The target is a DUF2383 domain-containing protein from Rhodovulum, possibly just one domain of it. The site is a mostly helical surface edged by loops, and the binder is an antibody Fv.

Target sequence: MSLPISRSTAEALEAAIQSHLLLRGRLRQAVQTGRAGISPEEASAQGGCDLDRLLGGGDLAAAARGARHVREIARSHAEFHACAGRILRLVADRRVGTAERALGVELRDISNRMIAEIEALQDELKAPTGA

Starting Fv: VH: QVQLQQSDAELVKPGASVKISCKASGYTFTDHFMHWAKQKPEQGLEWIGYILPYDGSTKYNEKFKGKATLTADKSSSTAYMQLNSLTSEDSAVYFCKRGRRGHWGQGTTLTVSS VL: DIQMTQSPASLSVSVGETVTITCRASENIDDQLAWYQQKQGKSPQLLVYAANKLADGVPSRFSGSGSGTQYSLKINSLQSEDFGSYYCQHLLELPYTFGGGTRLEIK

Modelled complex:
């Protein structure tokens, strides 16, 4: 799902954090209940994600002091969606133990790393104009 | 250096309104959410809400809707919180804070006394 | 609203002791938890974010742990400058509620 292009970089980064935390919660519910409210294809699709738009449009690169956080965000974001899709596929196949480990170890690590990098980027934003 | 300088302590009468300021320096004011919190003496903290100065958008803890109004002045890099219809329950130290992991202002003590 | 239950409310300890403060969320907060230290008359300062990551400049004697609904802040080998109040806060979804606090006092 894409956010409107007119939002500030700060707001878009905050929205990206919230949307991925929401998805993480949906994955947890799917593993716990065996019923997913989102398909593996939808969960794995990073191309329609607001963070993917920010990464691809150059907005973060223009706003950032350096490329390191942007690269780490891009890497962990791709890992997040790949892992999310895999978890939902495991749920559909009734592979509960494997899904629980993927959620509680692998996705947890990816999610916490991605959010920490987004937060680090938020702390280093530079204005295109003085405030 | 990131700095958040809050306005001086206020002593006000019940029923009045007060506007507490938080002047930001050392970073781009419009690019960071500004959060506000309340701390009564010898008690815990309560989250009030936040504002994004870029466009003025706000979110409030439902407990504080109608009590607090958050605004920002981009030209002066200053965030404001107005508290209305003051009672003794509003006597507290109020903090501004930049972002999720950011710096806190020094606090503004509000005393509501008849 | 997600409620944060922090314990103990106060604790009397000596320099050199190890202290553990706990915070329980009413629902899973997916590691979105911060710990703050507040010294007398000062504003809070971030110690730990994302449940277990130390903020810049925080001594390694501090550590955060936990997951799901149960989280802890541990202070190894307590120093005289560590006395004060400690708060947890969840950052999962609005409103971002705080725990009730823990006052750490000199025994």
């Amino acid at each position: 799902m894409s956010l409107p292009i007119s939002r500030s970089t700060a707001e878009a980064l905050e929205a990206a954090i919230q949307s991925h935390l929401l998805l993480r919660g949906r994955l947890r519910q799917a593993v716990q209940t065996g019923r997913a409210g989102i398909s593996p294809e939808e969960a794995s699709a990073q191309g329609g994600c607001d963070l993917d738009r920010l990464l691809g449009g150059g907005d973060l690169a223009a706003a950032a002091r350096g490329a390191r956080h942007v690269r780490e965000i891009a890497r962990s974001h791709a890992e997040f969606h790949a892992c999310a899709g895999r978890i939902l596929r495991l749920v559909a196949d009734r592979r509960v133990g494997t899904a629980e480990r993927a959620l509680g170890v692998e996705l947890r690590d990816i999610s916490n790393r991605m959010i920490a990098e987004i937060e680090a980027l938020q702390d280093e934003l530079k204005a295109p104009t003085g405030a | 250096q990131v700095q958040l300088q809050q306005s001086d302590a206020e002593l006000v009468k019940p029923g009045a309104s007060v506007k507490i300021s938080c002047k930001a320096s050392g970073y781009t004011f419009t690019d960071h959410f500004m959060h506000w919190a309340k701390q009564k003496p010898e008690q815990g903290l309560e989250w009030i809400g936040y504002i994004l100065p870029y466009d003025g958008s706000t979110k409030y803890n439902e407990k504080f809707k109608g009590k607090a109004t958050l605004t920002a002045d981009k030209s002066s890099s200053t965030a404001y919180m107005q508290l209305n219809s003051l009672t003794s329950e509003d006597s507290a130290v109020y903090f501004c804070k930049r972002g999720r992991r950011g710096h806190w202002g020094q606090g503004t003590t509000l005393t509501v006394s008849s | 609203d997600i409620q944060m239950t922090q314990s103990p409310a106060s604790l009397s300890v000596s320099v050199g002791e190890t202290v553990t403060i706990t915070c329980r969320a009413s629902e899973n907060i997916d590691d979105q938890l911060a710990w703050y230290q507040q010294k007398q008359g000062k504003s809070p300062q971030l110690l730990v974010y994302a449940a277990n990551k130390l903020a810049d400049g925080v001594p390694s004697r501090f550590s955060g742990s936990g997951s799901g609904t149960q989280y802890s802040l541990k202070i190894n080998s307590l120093q005289s400058e560590d006395f004060g109040s400690y708060y947890c806060q969840h950052l999962l979804e609005l409103p971002y509620t705080f725990g009730g606090g823990t006052r750490l006092e000199i025994k």

Numbering runs sequentially along each chain, and binder residues are marked heavy or light. The target site has acidic residues (Glu11, Glu14, Glu119, Asp123), basic ones (Arg24, Arg28, Arg108) and hydrophobic ones (Ile17, Leu21). All structures and binding outcomes here were computed, not measured.

Round 1 combined heavy Phe33→His with light Asp30→Glu, and computationally the variant bound far less favorably than the starting Fv. Heavy Phe33, in CDR-H1, had rested against target Glu11 and Glu14, while light Asp30, in CDR-L1, had formed salt bridges with target Arg24 and Arg28. The variant could not be placed reliably, so the starting Fv remained the working design.

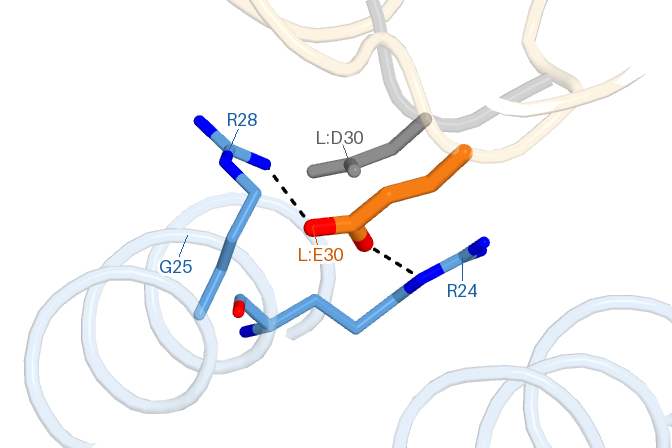
Light Asp30→Glu beside target Arg24 and Arg28, with the old side chain gray, the new one orange and target residues blue. Throughout, dashed lines are the polar contacts of just the one model drawn; the text counts only contacts that most of the models share.

In round 2, predicted affinity following heavy Phe33→Tyr and heavy Tyr54→Phe turned out lower. Heavy Tyr33 kept the contact with target Glu14 but not Glu11, and heavy position 54, in CDR-H2, shifted from target Ser8 to Ser6 and Arg7. Adding one hydroxyl and removing another apparently reseated the rings, though either could have caused the drop. Neither was kept.

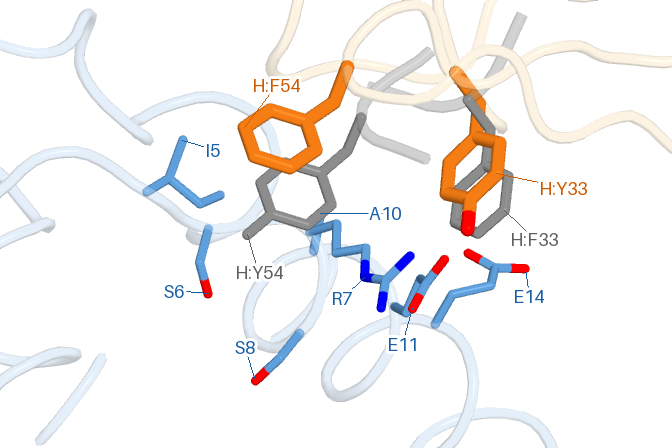
Heavy Phe33→Tyr and Tyr54→Phe with target Ser6, Arg7, Ser8, Glu11 and Glu14.

Given light Asp30→Glu alone in round 3, the model expected greatly diminished binding. Besides its salt bridges, the aspartate had packed against target Arg24 and hydrogen-bonded to it through the backbone. The glutamate variant had no dependable binding geometry and was dropped. Since the charge was unchanged, the extra methylene probably spoiled a close fit.

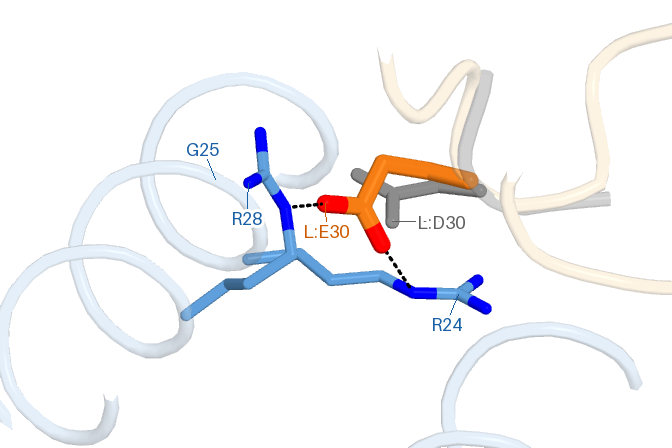
Light Asp30→Glu near target Arg24, Gly25 and Arg28.

In round 4, the heavy Phe33→His variant's predicted grip was much looser than the working design's. Histidine is smaller and more polar, and in this background it may not have replaced the phenyl ring's packing against target Glu11 and Glu14. No trustworthy complex emerged to check that, and the phenylalanine stayed.

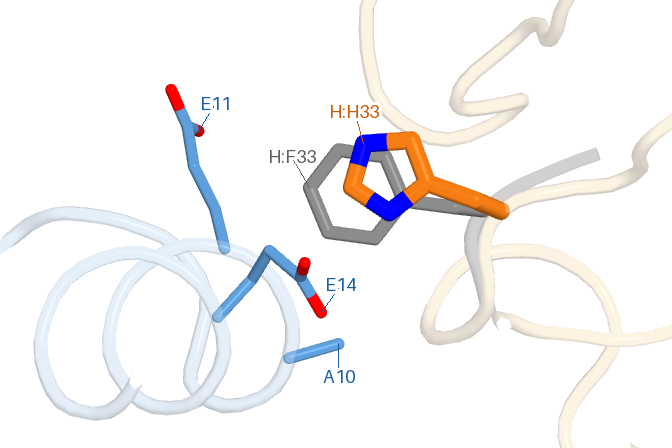
Heavy Phe33→His near target Ala10, Glu11 and Glu14.

Round 5 modeled heavy Arg100→Ser, which appeared to impair binding severely. This CDR-H3 arginine had bridged target Glu14 and Glu119 while lying against target Ile17. Serine has neither the charge nor the reach for that, which likely explains why the variant's placement was uncertain. It was discarded.

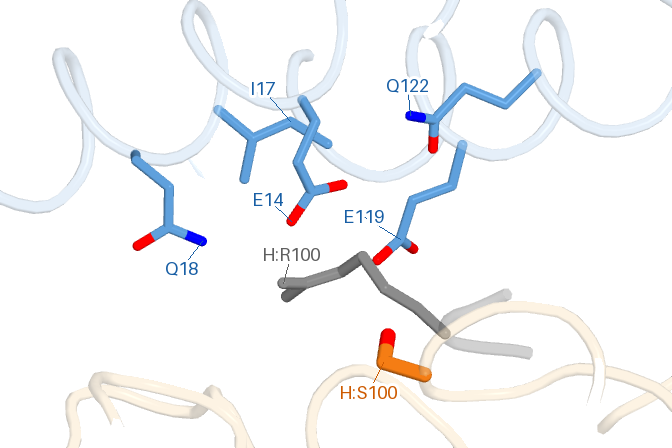
Heavy Arg100→Ser, overlaid on the earlier pose, with target Glu14, Ile17 and Glu119.

The round 6 binder, carrying heavy Thr30→Met and light Gln32→Leu, was computed to bind far less favorably. Heavy Thr30 had made no lasting contact, whereas light Gln32 had leaned on target Leu21. Leucine beside leucine sounds reasonable, but no convincing complex formed, and the contacts did not explain why. Both were left behind.

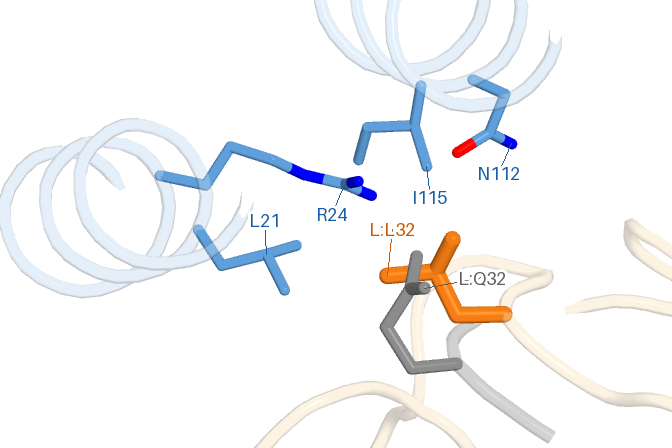
Light Gln32→Leu with target Leu21, Arg24, Asn112 and Ile115.

In round 7, predicted affinity following heavy Asp55→Ser turned out much higher. The CDR-H2 aspartate had held a negative charge close to target Glu11, and serine hydrogen-bonded to that same glutamate. Trading repulsion for a small neutral donor is the likely reason for the gain. New packing also appeared, from heavy Phe33 and Leu52 to target Ala10 and from heavy Arg100 to target Glu119. This became the working design.

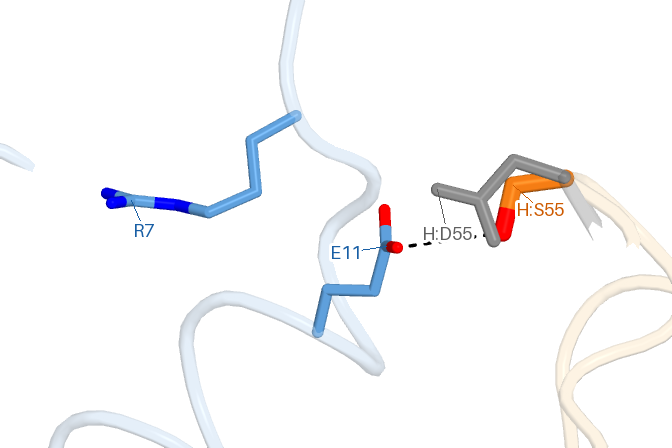
Heavy Asp55→Ser beside target Arg7 and Glu11.

Given heavy His32→Met and light Asn28→Gln in round 8, the model expected sharply diminished binding. Heavy His32 had hydrogen-bonded to the backbone of target Gln122 and Leu125 and touched target Asp123, but methionine only packed against target Gln122. Heavy Ser55 also lost its hydrogen bond, and heavy Leu52 its contact with target Ala10. Light position 28 still met target Arg28, making the histidine's loss the likelier, though unisolated, cause. The pair was dropped.

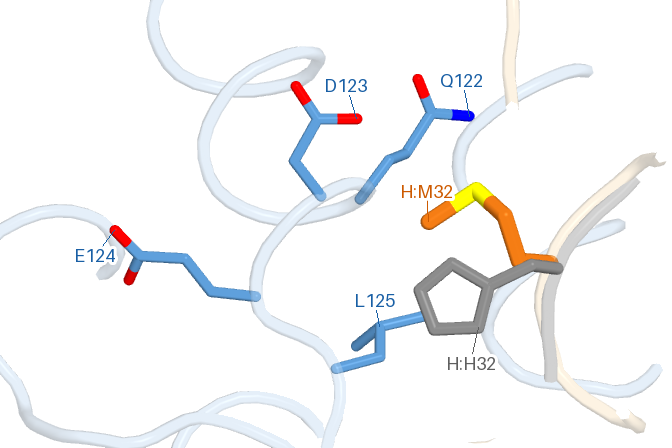
Heavy His32→Met with target Gln122, Asp123 and Leu125.

With heavy Arg100→Gly and light Tyr49→Arg in round 9, the predicted grip was far looser than before. Glycine removed the side chain linking target Glu14 and Glu119. Light Tyr49, in the framework, had only grazed target Ala116 and Glu119, and an arginine there evidently did not compensate. The variant had no clear docking position and was set aside.

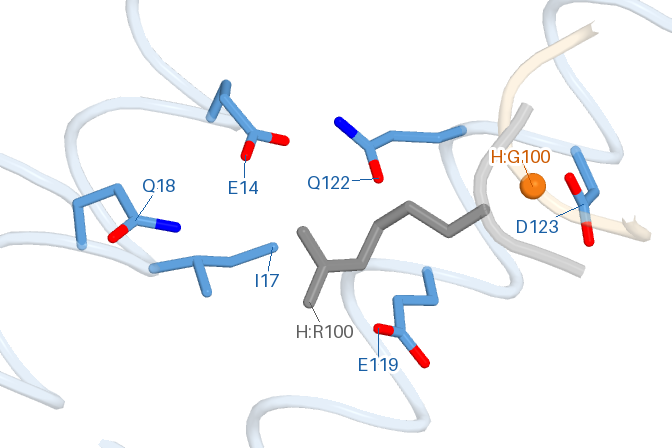
Heavy Arg100→Gly with target Glu14, Ile17 and Glu119.

Round 10 modeled heavy Arg101→Tyr with light Gln32→Ile, and the pair appeared to weaken binding greatly. Heavy Arg101 had lain against target Glu119 and paired with target Asp123, while light Gln32 had contacted target Leu21. Lost charge or a poorly fitting branched side chain could have been responsible, but the complex was too uncertain to tell. The working design stood.

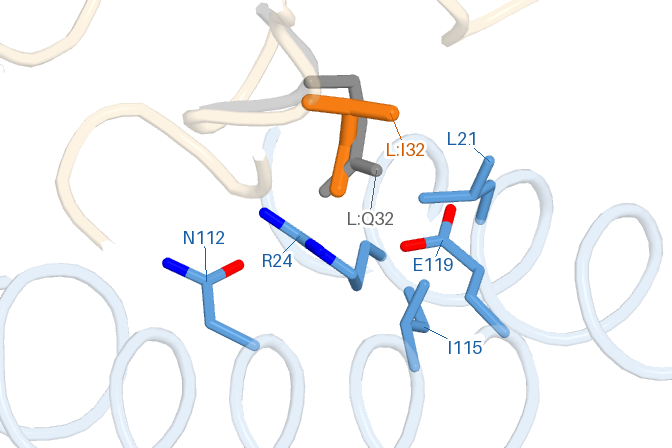
Light Gln32→Ile near target Leu21, Arg24 and Ile115.

In round 11, the binder carrying heavy Asp31→Ser and heavy Arg100→Tyr bound far less favorably in the calculation. Heavy Asp31 had merely brushed target Ala10 and the target loop around Lys126, so suspicion falls on tyrosine's inability to make the arginine's salt bridges. No reliable arrangement was found, and neither substitution was retained.

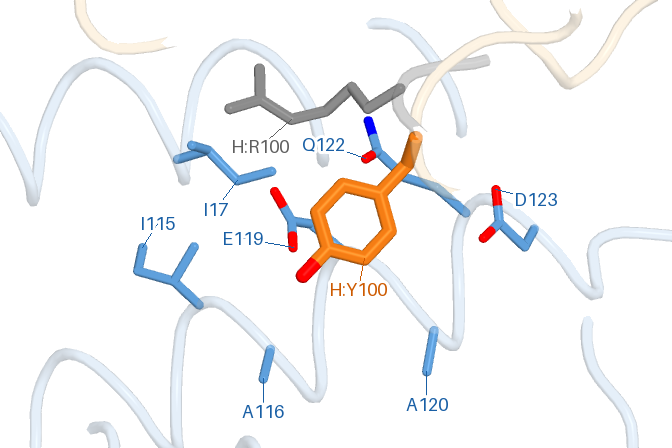
Heavy Arg100→Tyr, overlaid on the earlier pose, with target Ile17, Glu119 and Asp123.

In round 12, predicted affinity following heavy Thr28→Asp and heavy Arg100→Tyr came out much lower. Heavy Thr28 had been at the fringe, near target Lys126 and Ala127. This variant also lacked a credible pose and was dropped. Every replacement of heavy Arg100 had fared badly, consistent with a need for its charge and length, although only serine was tested alone.

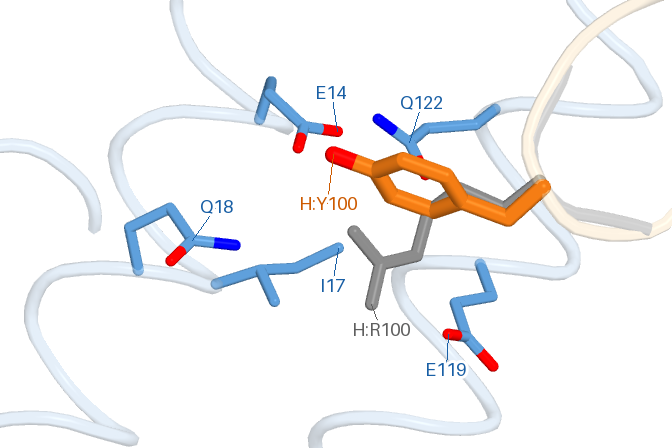
Heavy Arg100→Tyr, superimposed on the earlier pose, with target Glu14, Gln18 and Glu119.

Given heavy Tyr50→Ser and heavy Arg101→Ile in round 13, the model expected greatly reduced binding. Serine gave up a faint contact with target Glu14, and isoleucine lost the salt bridge to target Asp123 while scarcely reaching target Glu119. The disruption seemed to spread, as heavy Arg100 let go of target Glu14 and Ile17, and heavy Phe33 of target Ala10. Neither was carried forward.

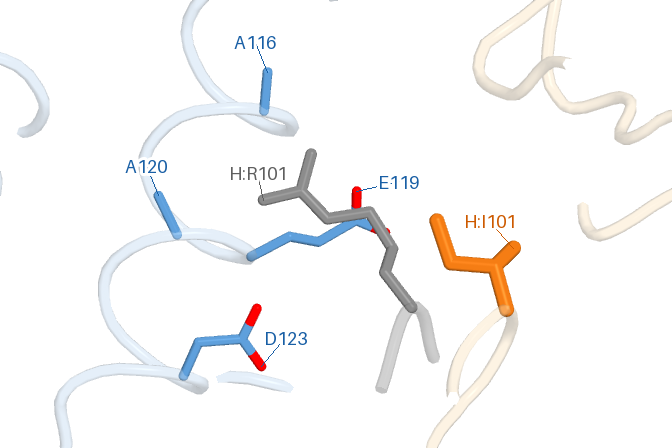
Heavy Arg101→Ile with target Glu119, Ala120 and Asp123.

In round 14, the heavy Arg98→Ala variant's modeled grip was much looser than before. This CDR-H3 arginine had hydrogen-bonded to the backbone of target Asp123, whereas alanine made no persistent contact. Heavy His32, Leu52 and Arg100 each lost some packing too, suggesting that the arginine helped seat the surrounding loops. It stayed in place.

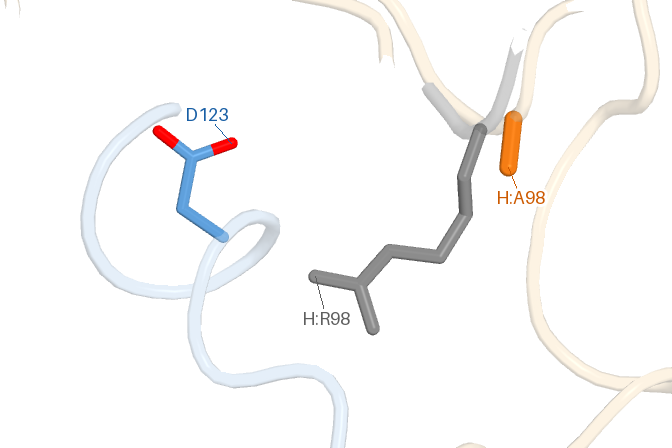
Heavy Arg98→Ala beside target Asp123.

Round 15 modeled heavy Phe33→His with light Leu91→Arg, and the pair appeared to enhance binding. Light Leu91, in CDR-L3, had hardly reached target Leu21, but arginine formed a salt bridge with target Glu119. Heavy His33 kept the packing against target Ala10 and Glu14, though not Glu11, and heavy Arg101 lost its bridge to target Asp123. The new charge pair plausibly helped, but light Arg91 was never tested alone. Histidine's different showing from round 4 could reflect that partner, heavy Ser55 or both. Both substitutions were kept.

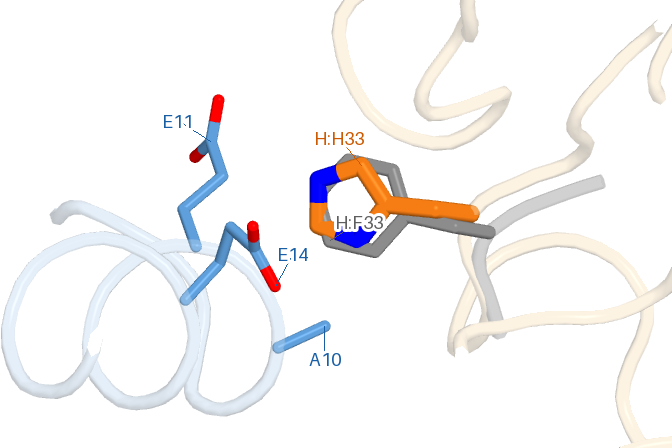
Heavy Phe33→His with target Ala10, Glu11 and Glu14.

The best design overall carried heavy Phe33→His, heavy Asp55→Ser and light Leu91→Arg. It was predicted to bind far better than the start, with a confidently modeled interface.

Final Fv: VH: QVQLQQSDAELVKPGASVKISCKASGYTFTDHHMHWAKQKPEQGLEWIGYILPYSGSTKYNEKFKGKATLTADKSSSTAYMQLNSLTSEDSAVYFCKRGRRGHWGQGTTLTVSS VL: DIQMTQSPASLSVSVGETVTITCRASENIDDQLAWYQQKQGKSPQLLVYAANKLADGVPSRFSGSGSGTQYSLKINSLQSEDFGSYYCQHRLELPYTFGGGTRLEIK

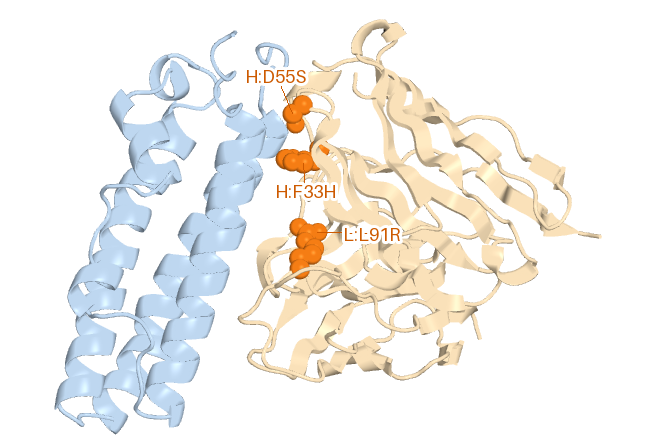
The whole final complex, with the target pale blue, the binder pale orange and the substituted side chains as orange spheres.

Overall, the predictions favored long, positive side chains facing target Glu14, Glu119 and Asp123, supplied by heavy Arg98, Arg100 and Arg101 and joined by light Arg91. Beside target Glu11, they preferred a small neutral hydrogen-bond donor at heavy 55. The target's arginines were met by light Asp30 and Asp31, with the shorter acid preferred at light 30. Heavy His32 supplied hydrogen bonds to the target backbone, light Gln32 and Leu92 covered target Leu21, and the ring that suited heavy 33 seemed to depend on its context. The predictions argued against putting an acid beside target Glu11, lengthening light Asp30 or removing any CDR-H3 arginine.